The target is a PIN domain-containing protein from Massilia, and the sequence used may be just one domain of it. The site combines helices, a strand and loops, with greasy patches bordered by charged side chains.

Target sequence: MAIALIDTNIVIDFFNGVPNARKELLYYTDIAVSNITYMEFAIGLRRDVGQGTITTAEFADSMAKLAGLLVIQINQKITDKAIDIRANSILGPNKGIKLPDALILATAESEGRYMVTRDVMGYASPLMRIPYQLSDQGILDLELPQPR

Starting binder, a 76-residue minibinder: MSLTREERRELKDAFFAALDRAARAPTKKEKRALLDPLEEGLDAYRELLEADPDSSDADWDLAFEMRIAFQRVRRQ

This is the structural model for those sequences.
């Protein structure tokens, strides 16, 4: 039985009707978001309604759907894992994993959840799932088997 | 396969009635016995929607709504 943590871009893609996200999200027996993802999505919706690109009704509907998901709060266990992820990434050859992403990754790891994302994030884990990516040629379906 | 509005309403009503019965089950064993067929139905609906290029946003919204409600009851 597979359980997932989904990142902000996957949530956005699902609500926008992207087939790849719709297929992925319905594989899991339990779906959650971190409170970082909740905040990022809600802030984006507040911007969009303020700019008039969505209506008040669309805002309320999207917030209700998001609130239906389990939101995992940051606790000390997640904090400590995020510190490790961020600190270790700084010592690597790249710019490192930024703290918001480190918190999202730590949440997935602490919960034993698949981390479902469009981004590589520069983090290696057997629970990392990248079902599709953006490329110069558009969306690339990676044709992953159903999670175990 | 795109459901009509009436068919979606009937599916939703039947699913949530069964889910409510599972939520009120007196034991974990009885709850799982009621939830397992519902999960199978959710998976079957997803498979039908995946196979049908004419699946509507309303079909996908219903599948998602039912799945999330199922997950909440399962966690209880």
């Amino acid at each position: 039985m597979a359980i997932a943590l989904i990142d902000t871009n996957i949530v956005i893609d699902f609500f926008n009707g992207v087939p790849n996200a719709r297929k992925e999200l319905l594989y899991y027996t339990d779906i959650a978001v971190s409170n970082i993802t909740y905040m990022e999505f809600a802030i984006g919706l507040r911007r969009d309604v303020g700019q008039g690109t969505i209506t008040t009704a669309e805002f309320a509907d999207s917030m209700a759907k998001l609130a239906g998901l389990l939101v995992i709060q940051i606790n000390q266990k997640i904090t400590d894992k995020a510190i490790d992820i961020r600190a270790n990434s700084i010592l690597g050859p790249n710019k490192g994993i930024k703290l918001p992403d480190a918190l999202i990754l730590a949440t997935a790891e602490s919960e034993g959840r698949y981390m479902v994302t469009r981004d590589v994030m520069g983090y290696a884990s057997p629970l990392m799932r990248i079902p599709y990516q953006l490329s110069d040629q558009g969306i690339l379906d990676l044709e992953l088997p159903q999670p175990r | 396969m795109s459901l009509t509005r009436e068919e979606r309403r009937e599916l939703k009503d039947a699913f949530f009635a069964a889910l409510d019965r599972a939520a009120r089950a007196p034991t974990k064993k009885e709850k799982r016995a009621l939830l397992d067929p519902l999960e199978e139905g959710l998976d079957a609906y997803r498979e039908l929607l995946e196979a049908d290029p004419d699946s509507s946003d309303a079909d996908w919204d219903l599948a998602f709504e039912m799945r999330i409600a199922f997950q909440r009851v399962r966690r209880q």

The binder's second and third helices face the site. Nothing here is measured: all structures and effects come from a prediction model. Each step alters the parent sequence, meaning the best design so far, and is compared with it.

## Step 1: positions 2 and 10

The swaps are S to N at position 2, in a loop, and E to R at position 10, in the first helix. Neither original residue steadily touches the target. Together they are predicted to leave binding about as it is. The replacements make no lasting contact either, which probably explains the result. The parent sequence stays.

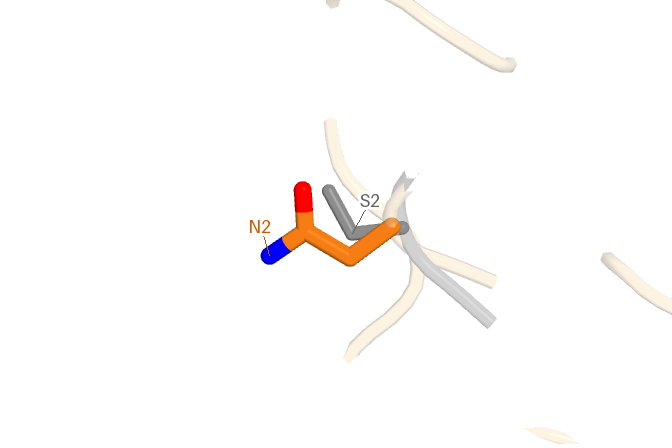
S to N at position 2, with no target residue near enough to draw; close-ups show old side chains in gray, new ones in orange and target residues in blue. In every panel, a dashed line is a polar contact in that particular model; the text counts only contacts that most of the models share.

## Step 2: positions 57 and 60

In the third helix, D to Q at position 57 replaces a salt bridge partner of target R22, and W to E at position 60 replaces a ring lying against target R22 and L26. What the pair produces is far weaker predicted binding. The model cannot place this variant reliably. Losing the bridge or putting a charge beside a leucine could each be responsible. Both swaps are dropped.

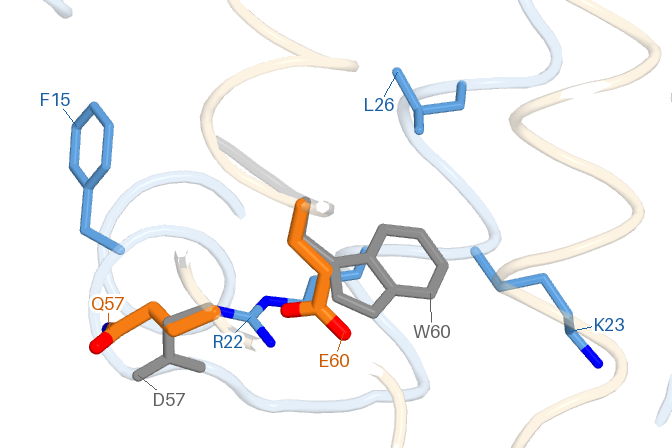
D to Q at position 57 and W to E at position 60, overlaid on the parent's pose near target F15, R22, K23 and L26.

## Step 3: position 50

E to A at position 50 shortens a second-helix side chain that rests against target K23. The substitution enhances predicted affinity. A50 has no steady target contact, while binder W60 now reaches target F14. Alanine favors helices and may let its neighbors settle, though the contacts give no firm explanation. This becomes the parent sequence.

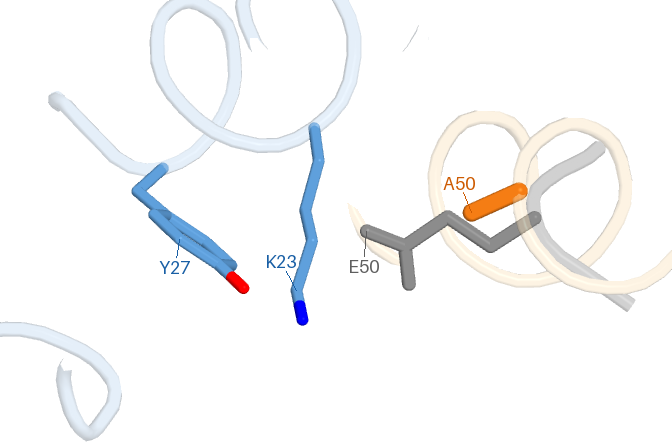
E to A at position 50, beside target K23 and Y27.

## Step 4: positions 63 and 64

A to I at position 63 enlarges a third-helix residue that grazes target L26. F to T at position 64 replaces a ring nestled against target F14 and F15. The pair greatly weakens modelled binding, and no dependable docking emerges. Threonine probably cannot cover the aromatic patch, and both newcomers branch close to the backbone, which helices tolerate poorly. Neither is kept.

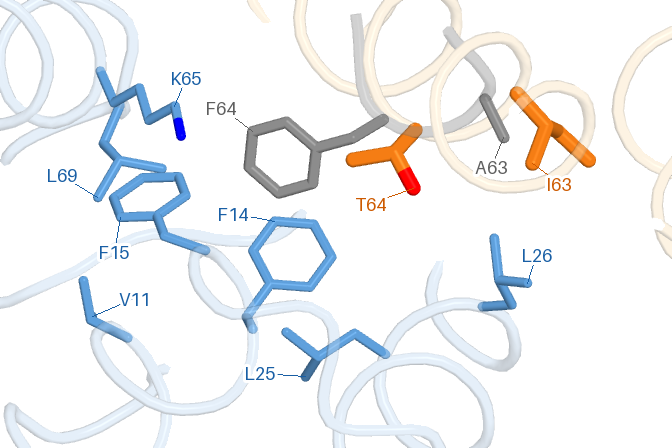
A to I at position 63 and F to T at position 64, among target residues including F14, F15 and L26.

## Step 5: position 63

A to L at position 63 changes only the alanine that brushes target L26. The computed result is much weaker binding. L63 does pack against L26, but binder R46 loses target Y27. The extra bulk may disturb neighboring side chains, so a new hydrophobic contact need not be a net gain. The alanine stays.

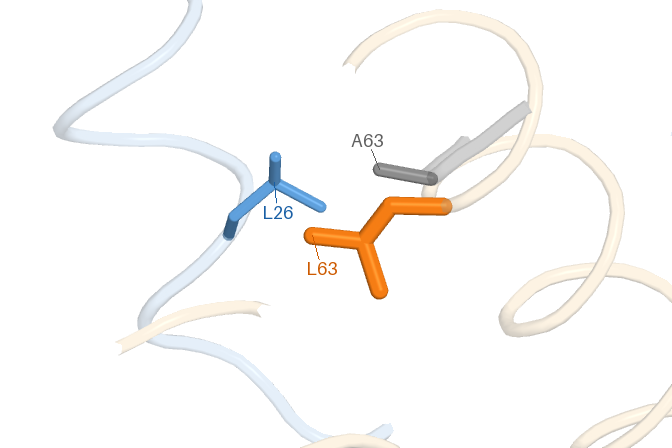
A to L at position 63, next to target L26.

## Step 6: position 46

R to L at position 46 replaces a second-helix arginine that lies against target L26 and Y27 and hydrogen-bonds to the L26 backbone. The substitution is roughly neutral for predicted affinity. Leucine keeps only the L26 packing, but binder R67 finds the backbone of target L25 and binder D61 pairs with target K65, perhaps compensating. The parent sequence is unchanged.

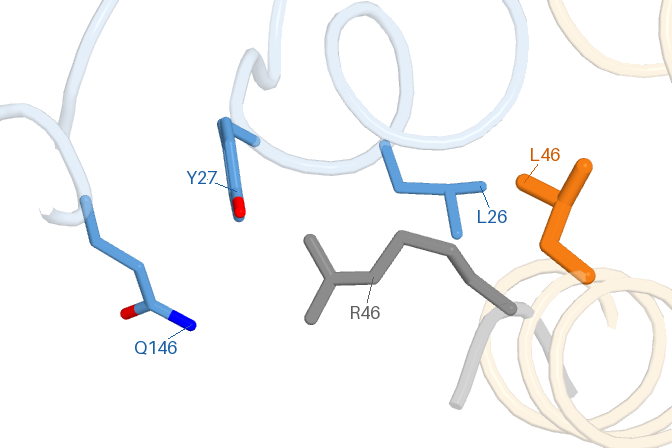
R to L at position 46, near target L26, Y27 and Q146.

## Step 7: positions 64 and 67

The swaps are F to L at position 64, which contacts target F14 and F15, and R to P at position 67, which contacts target L26. They are expected to weaken binding severely, and the variant has no trustworthy placement. Proline lacks the backbone hydrogen a helix needs and may kink this one, so the leucine cannot be judged separately. Both are discarded.

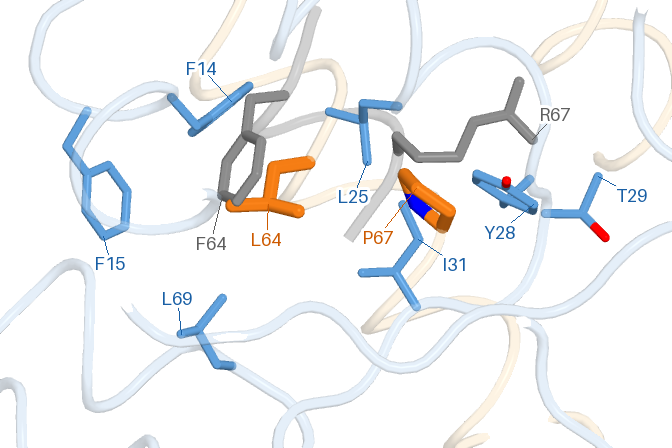
F to L at position 64 and R to P at position 67, with target residues including F14, F15, L25 and Y28.

## Step 8: position 67

R to K at position 67 keeps a positive charge on the side chain lying along target L26. What this produces is tighter predicted binding. K67 still packs on L26 and adds a hydrogen bond to the backbone of target Y28. Binder F64 gains target L25 and K65, and binder D61 forms a salt bridge with K65. Lysine's compact tip may fit against this backbone better than arginine's broad one. The swap joins the parent sequence.

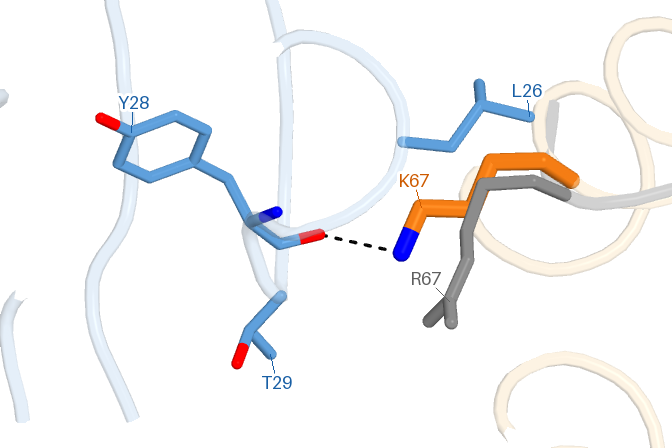
R to K at position 67, beside target L26, Y28 and T29.

## Step 9: positions 61 and 74

D to N at position 61 neutralizes the partner of target K65. R to Q at position 74, late in the third helix, replaces a hydrogen-bond donor to the backbone of target T29. The substitutions sharply reduce computed affinity. N61 only skims target F15 and K65, and Q74 scarcely reaches T29. Two polar links are gone, and either loss could matter. Neither swap is retained.

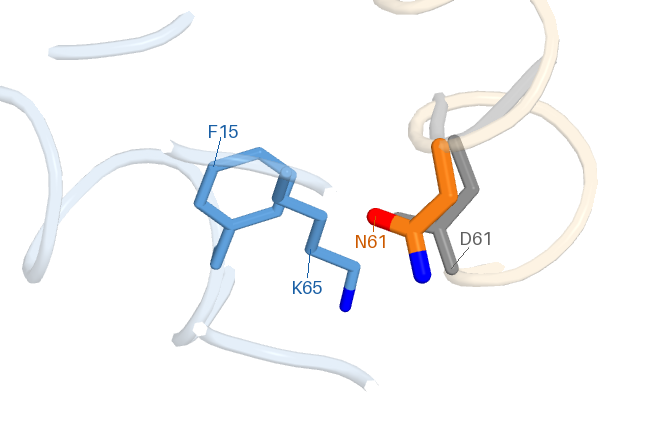
D to N at position 61, near target F15 and K65.

## Step 10: position 62

L to F at position 62 alters a third-helix residue with no lasting target contact. The swap is predicted to weaken binding greatly. F62 stays clear of the target too, yet binder R46, F64 and I68 each lose an interaction with it. The ring may disturb how the binder's own helices fit together. The leucine stays.

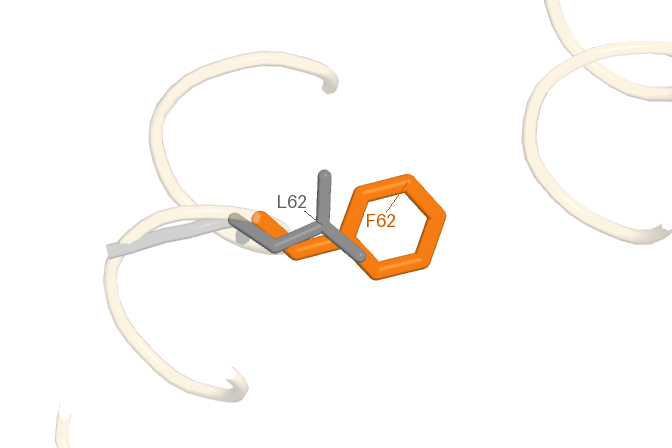
L to F at position 62, with no target residue close enough to show.

## Step 11: positions 57 and 75

D to L at position 57 replaces the partner of target R22. R to Y at position 75 replaces an arginine that pairs with target D30, bonds to the target's I31 backbone and touches its L70, while sitting near its like-charged R113. The modelled outcome is far weaker binding, with no reliable arrangement of the complex. Removing salt bridges at both ends of the helix is a plausible cause. The parent sequence stands.

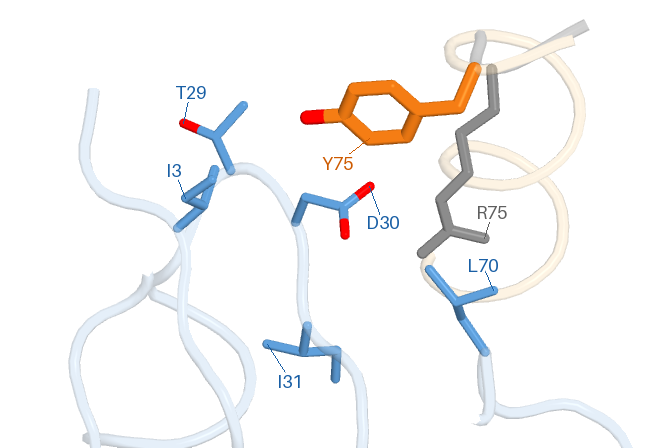
R to Y at position 75, overlaid on the parent's pose near target T29, D30, I31 and L70.

## Step 12: position 71

Q to S at position 71 shortens a third-helix residue that leans on target D30 and hydrogen-bonds to the backbone of target I31. The substitution greatly reduces predicted affinity. Serine still touches D30 but bonds to the backbone of target T29 instead, while binder R74 and R75 lose their bonds to the target backbone. That thinner network probably loosens this end of the helix. The swap is set aside.

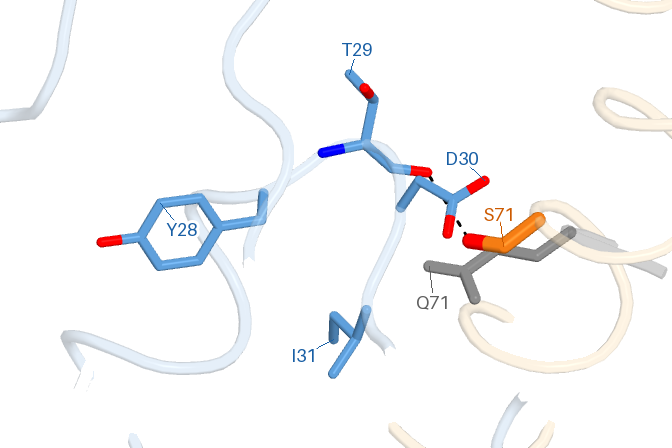
Q to S at position 71, alongside target Y28, T29, D30 and I31.

## Step 13: positions 74 and 75

R to K at position 74 changes the donor to target T29, and R to M at position 75 removes the charge facing target D30. Together they weaken computed binding drastically, leaving the binder's position uncertain. Methionine cannot form a salt bridge, which fits step 11, but neither step tests position 75 alone. Both arginines remain.

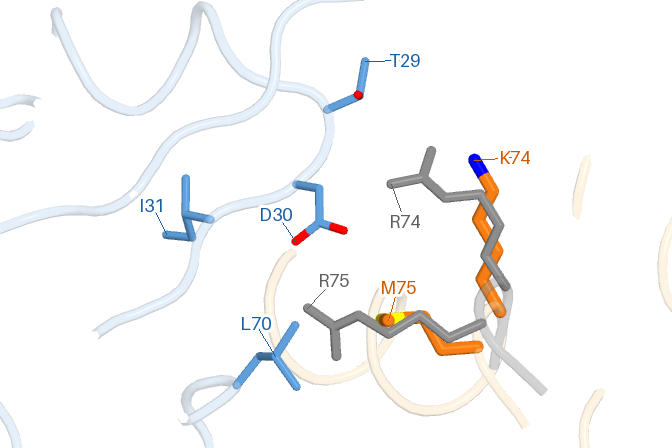
R to K at position 74 and R to M at position 75, near target T29, D30, I31 and L70.

## Step 14: positions 60 and 71

W to L at position 60 replaces the ring covering target F14, R22 and L26. Q to M at position 71 replaces the amide bonded to the backbone of target I31. What follows is much weaker predicted binding. L60 only grazes the target, and M71 packs against target D30 and I31 without the hydrogen bond. Lost coverage and lost bonding may both contribute. Neither swap carries forward.

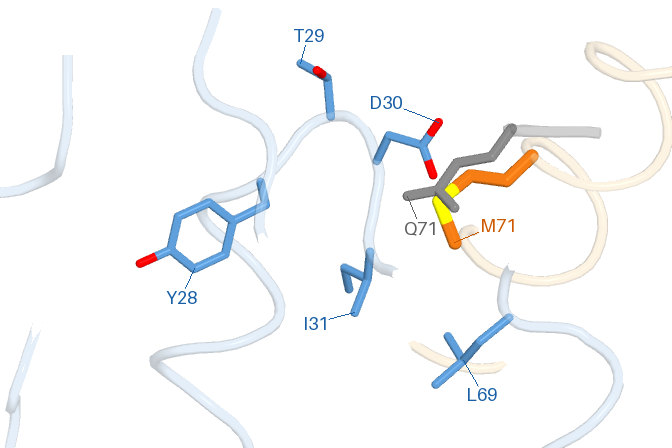
Q to M at position 71, with target residues including T29, D30 and I31.

## Step 15: positions 39 and 60

E to A at position 39 trims a second-helix residue that just reaches target T29. W to F at position 60 shrinks the ring over target F14, R22 and L26. The substitutions strongly reduce modelled affinity, and no convincing complex results. Every variant lacking W60 has fared badly, suggesting its broad ring matters, though each carries a second swap. The parent sequence holds.

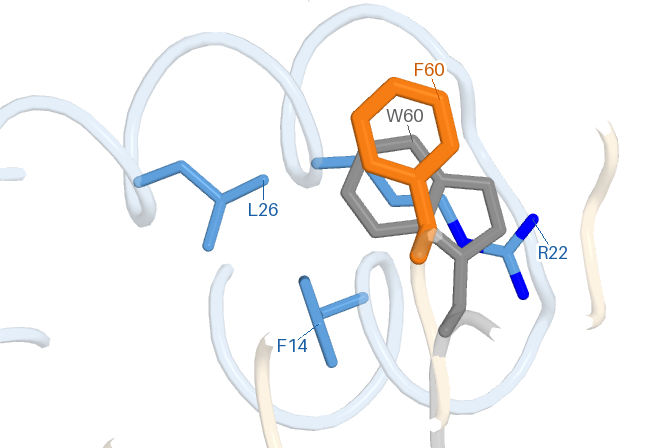
W to F at position 60, beside target F14, R22 and L26.

## Step 16: positions 71 and 74

Q to S at position 71 again replaces the residue touching target D30 and I31, now with R to W at position 74, where arginine bonds to the backbone of target T29. The pair is predicted to strengthen binding. W74 spreads across target M1, I3, T29 and D30, while S71 bonds to the T29 backbone. Binder E39 and R46 gain hydrogen bonds to target T29 and Q146, respectively.

Since serine alone is unfavorable in step 12, tryptophan probably makes the difference by covering more surface. It is never tried alone, so whether serine helps accommodate it is unknown. Both swaps enter the parent sequence.

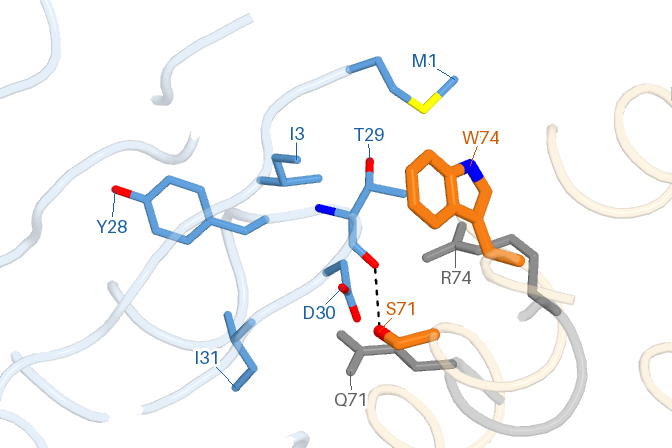
Q to S at position 71 and R to W at position 74, with target residues including M1, I3, T29 and D30.

## Step 17: position 39

E to Y at position 39 replaces a glutamate that now touches and hydrogen-bonds to target T29. The computed effect is weaker binding. Tyrosine still touches T29 but bonds to the backbone of target Y27, and binder R46 loses its bonds to target L26 and Q146. The ring may unsettle this polar cluster. The glutamate stays.

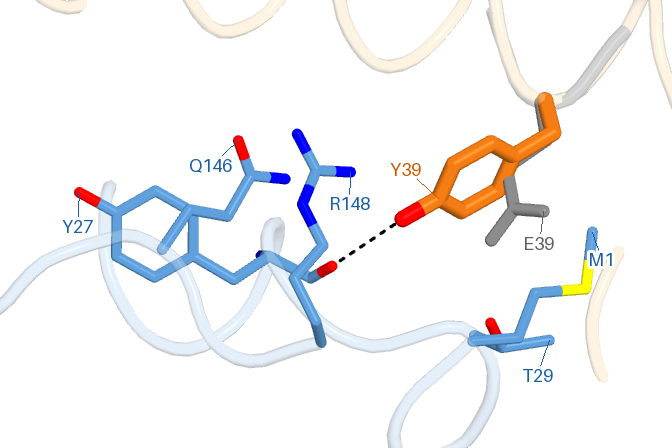
E to Y at position 39, near target Y27, T29, Q146 and R148.

## Step 18: position 44

A to V at position 44 enlarges a second-helix residue with no steady target contact. The substitution is essentially neutral for predicted affinity. Valine also stays off the interface, and the binder seems to accommodate it. The parent sequence is kept.

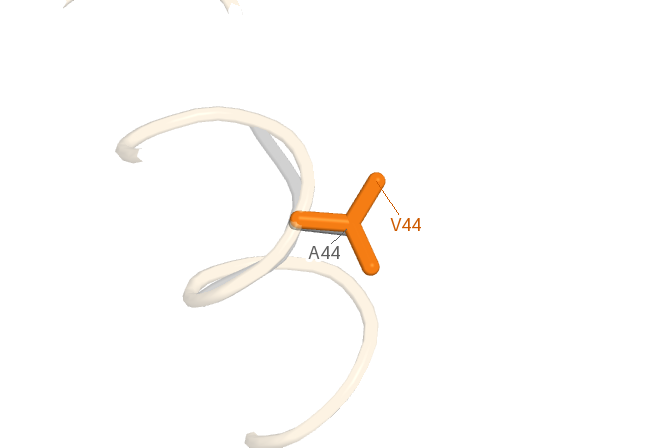
A to V at position 44, with no target residue within drawing range.

## Step 19: position 68

I to V at position 68 shortens a third-helix side chain resting on target I31 and G68. The swap leaves modelled binding about the same. Valine keeps G68 and loses I31, suggesting that the latter contact adds little. The isoleucine stays.

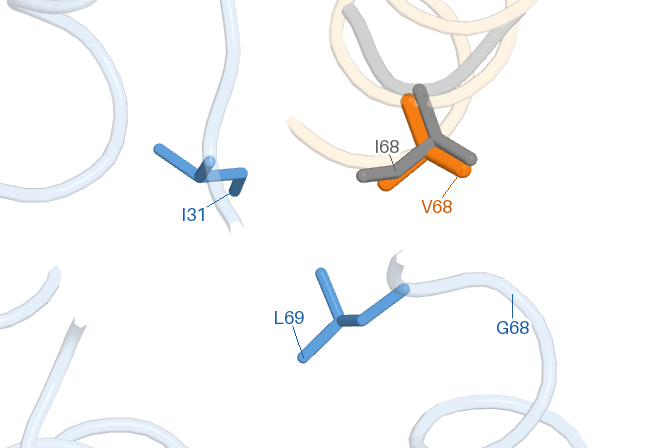
I to V at position 68, beside target I31, G68 and L69.

## The resulting design

The best design is the one from step 16. It carries E to A at position 50, R to K at position 67, Q to S at position 71 and R to W at position 74. Its interface is modelled with confidence, and it is predicted to bind far better than the start.

Final binder: MSLTREERRELKDAFFAALDRAARAPTKKEKRALLDPLEEGLDAYRELLAADPDSSDADWDLAFEMKIAFSRVWRQ

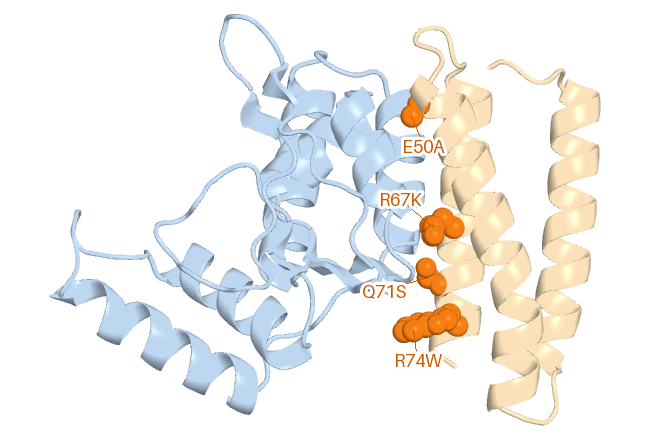
The whole final complex, with the target in pale blue, the binder in pale orange and the changed side chains as orange spheres.

## What this target wants

The predictions favor large aromatic side chains along the binder's third helix: W60 over target R22, K23 and L26, F64 against target F14, K65 and L69, and W74 across target M1, I3, T29 and D30. They also favor complementary charges, with binder D57, D61 and R75 facing target R22, K65 and D30, respectively. Support for all these positions comes from paired swaps, so their individual shares are uncertain.

Elsewhere in the binder, the model prefers lysine at 67 to reach the target backbone, alanine at 50, and glutamate over tyrosine at 39. Serine at 71 is favored only alongside W74. Position 46 tolerates leucine, and position 68 tolerates valine.

The predictions argue against extra bulk at binder positions 62 and 63, and suggest avoiding proline in the third helix, smaller residues at 60 and 64, and the loss of the salt bridges.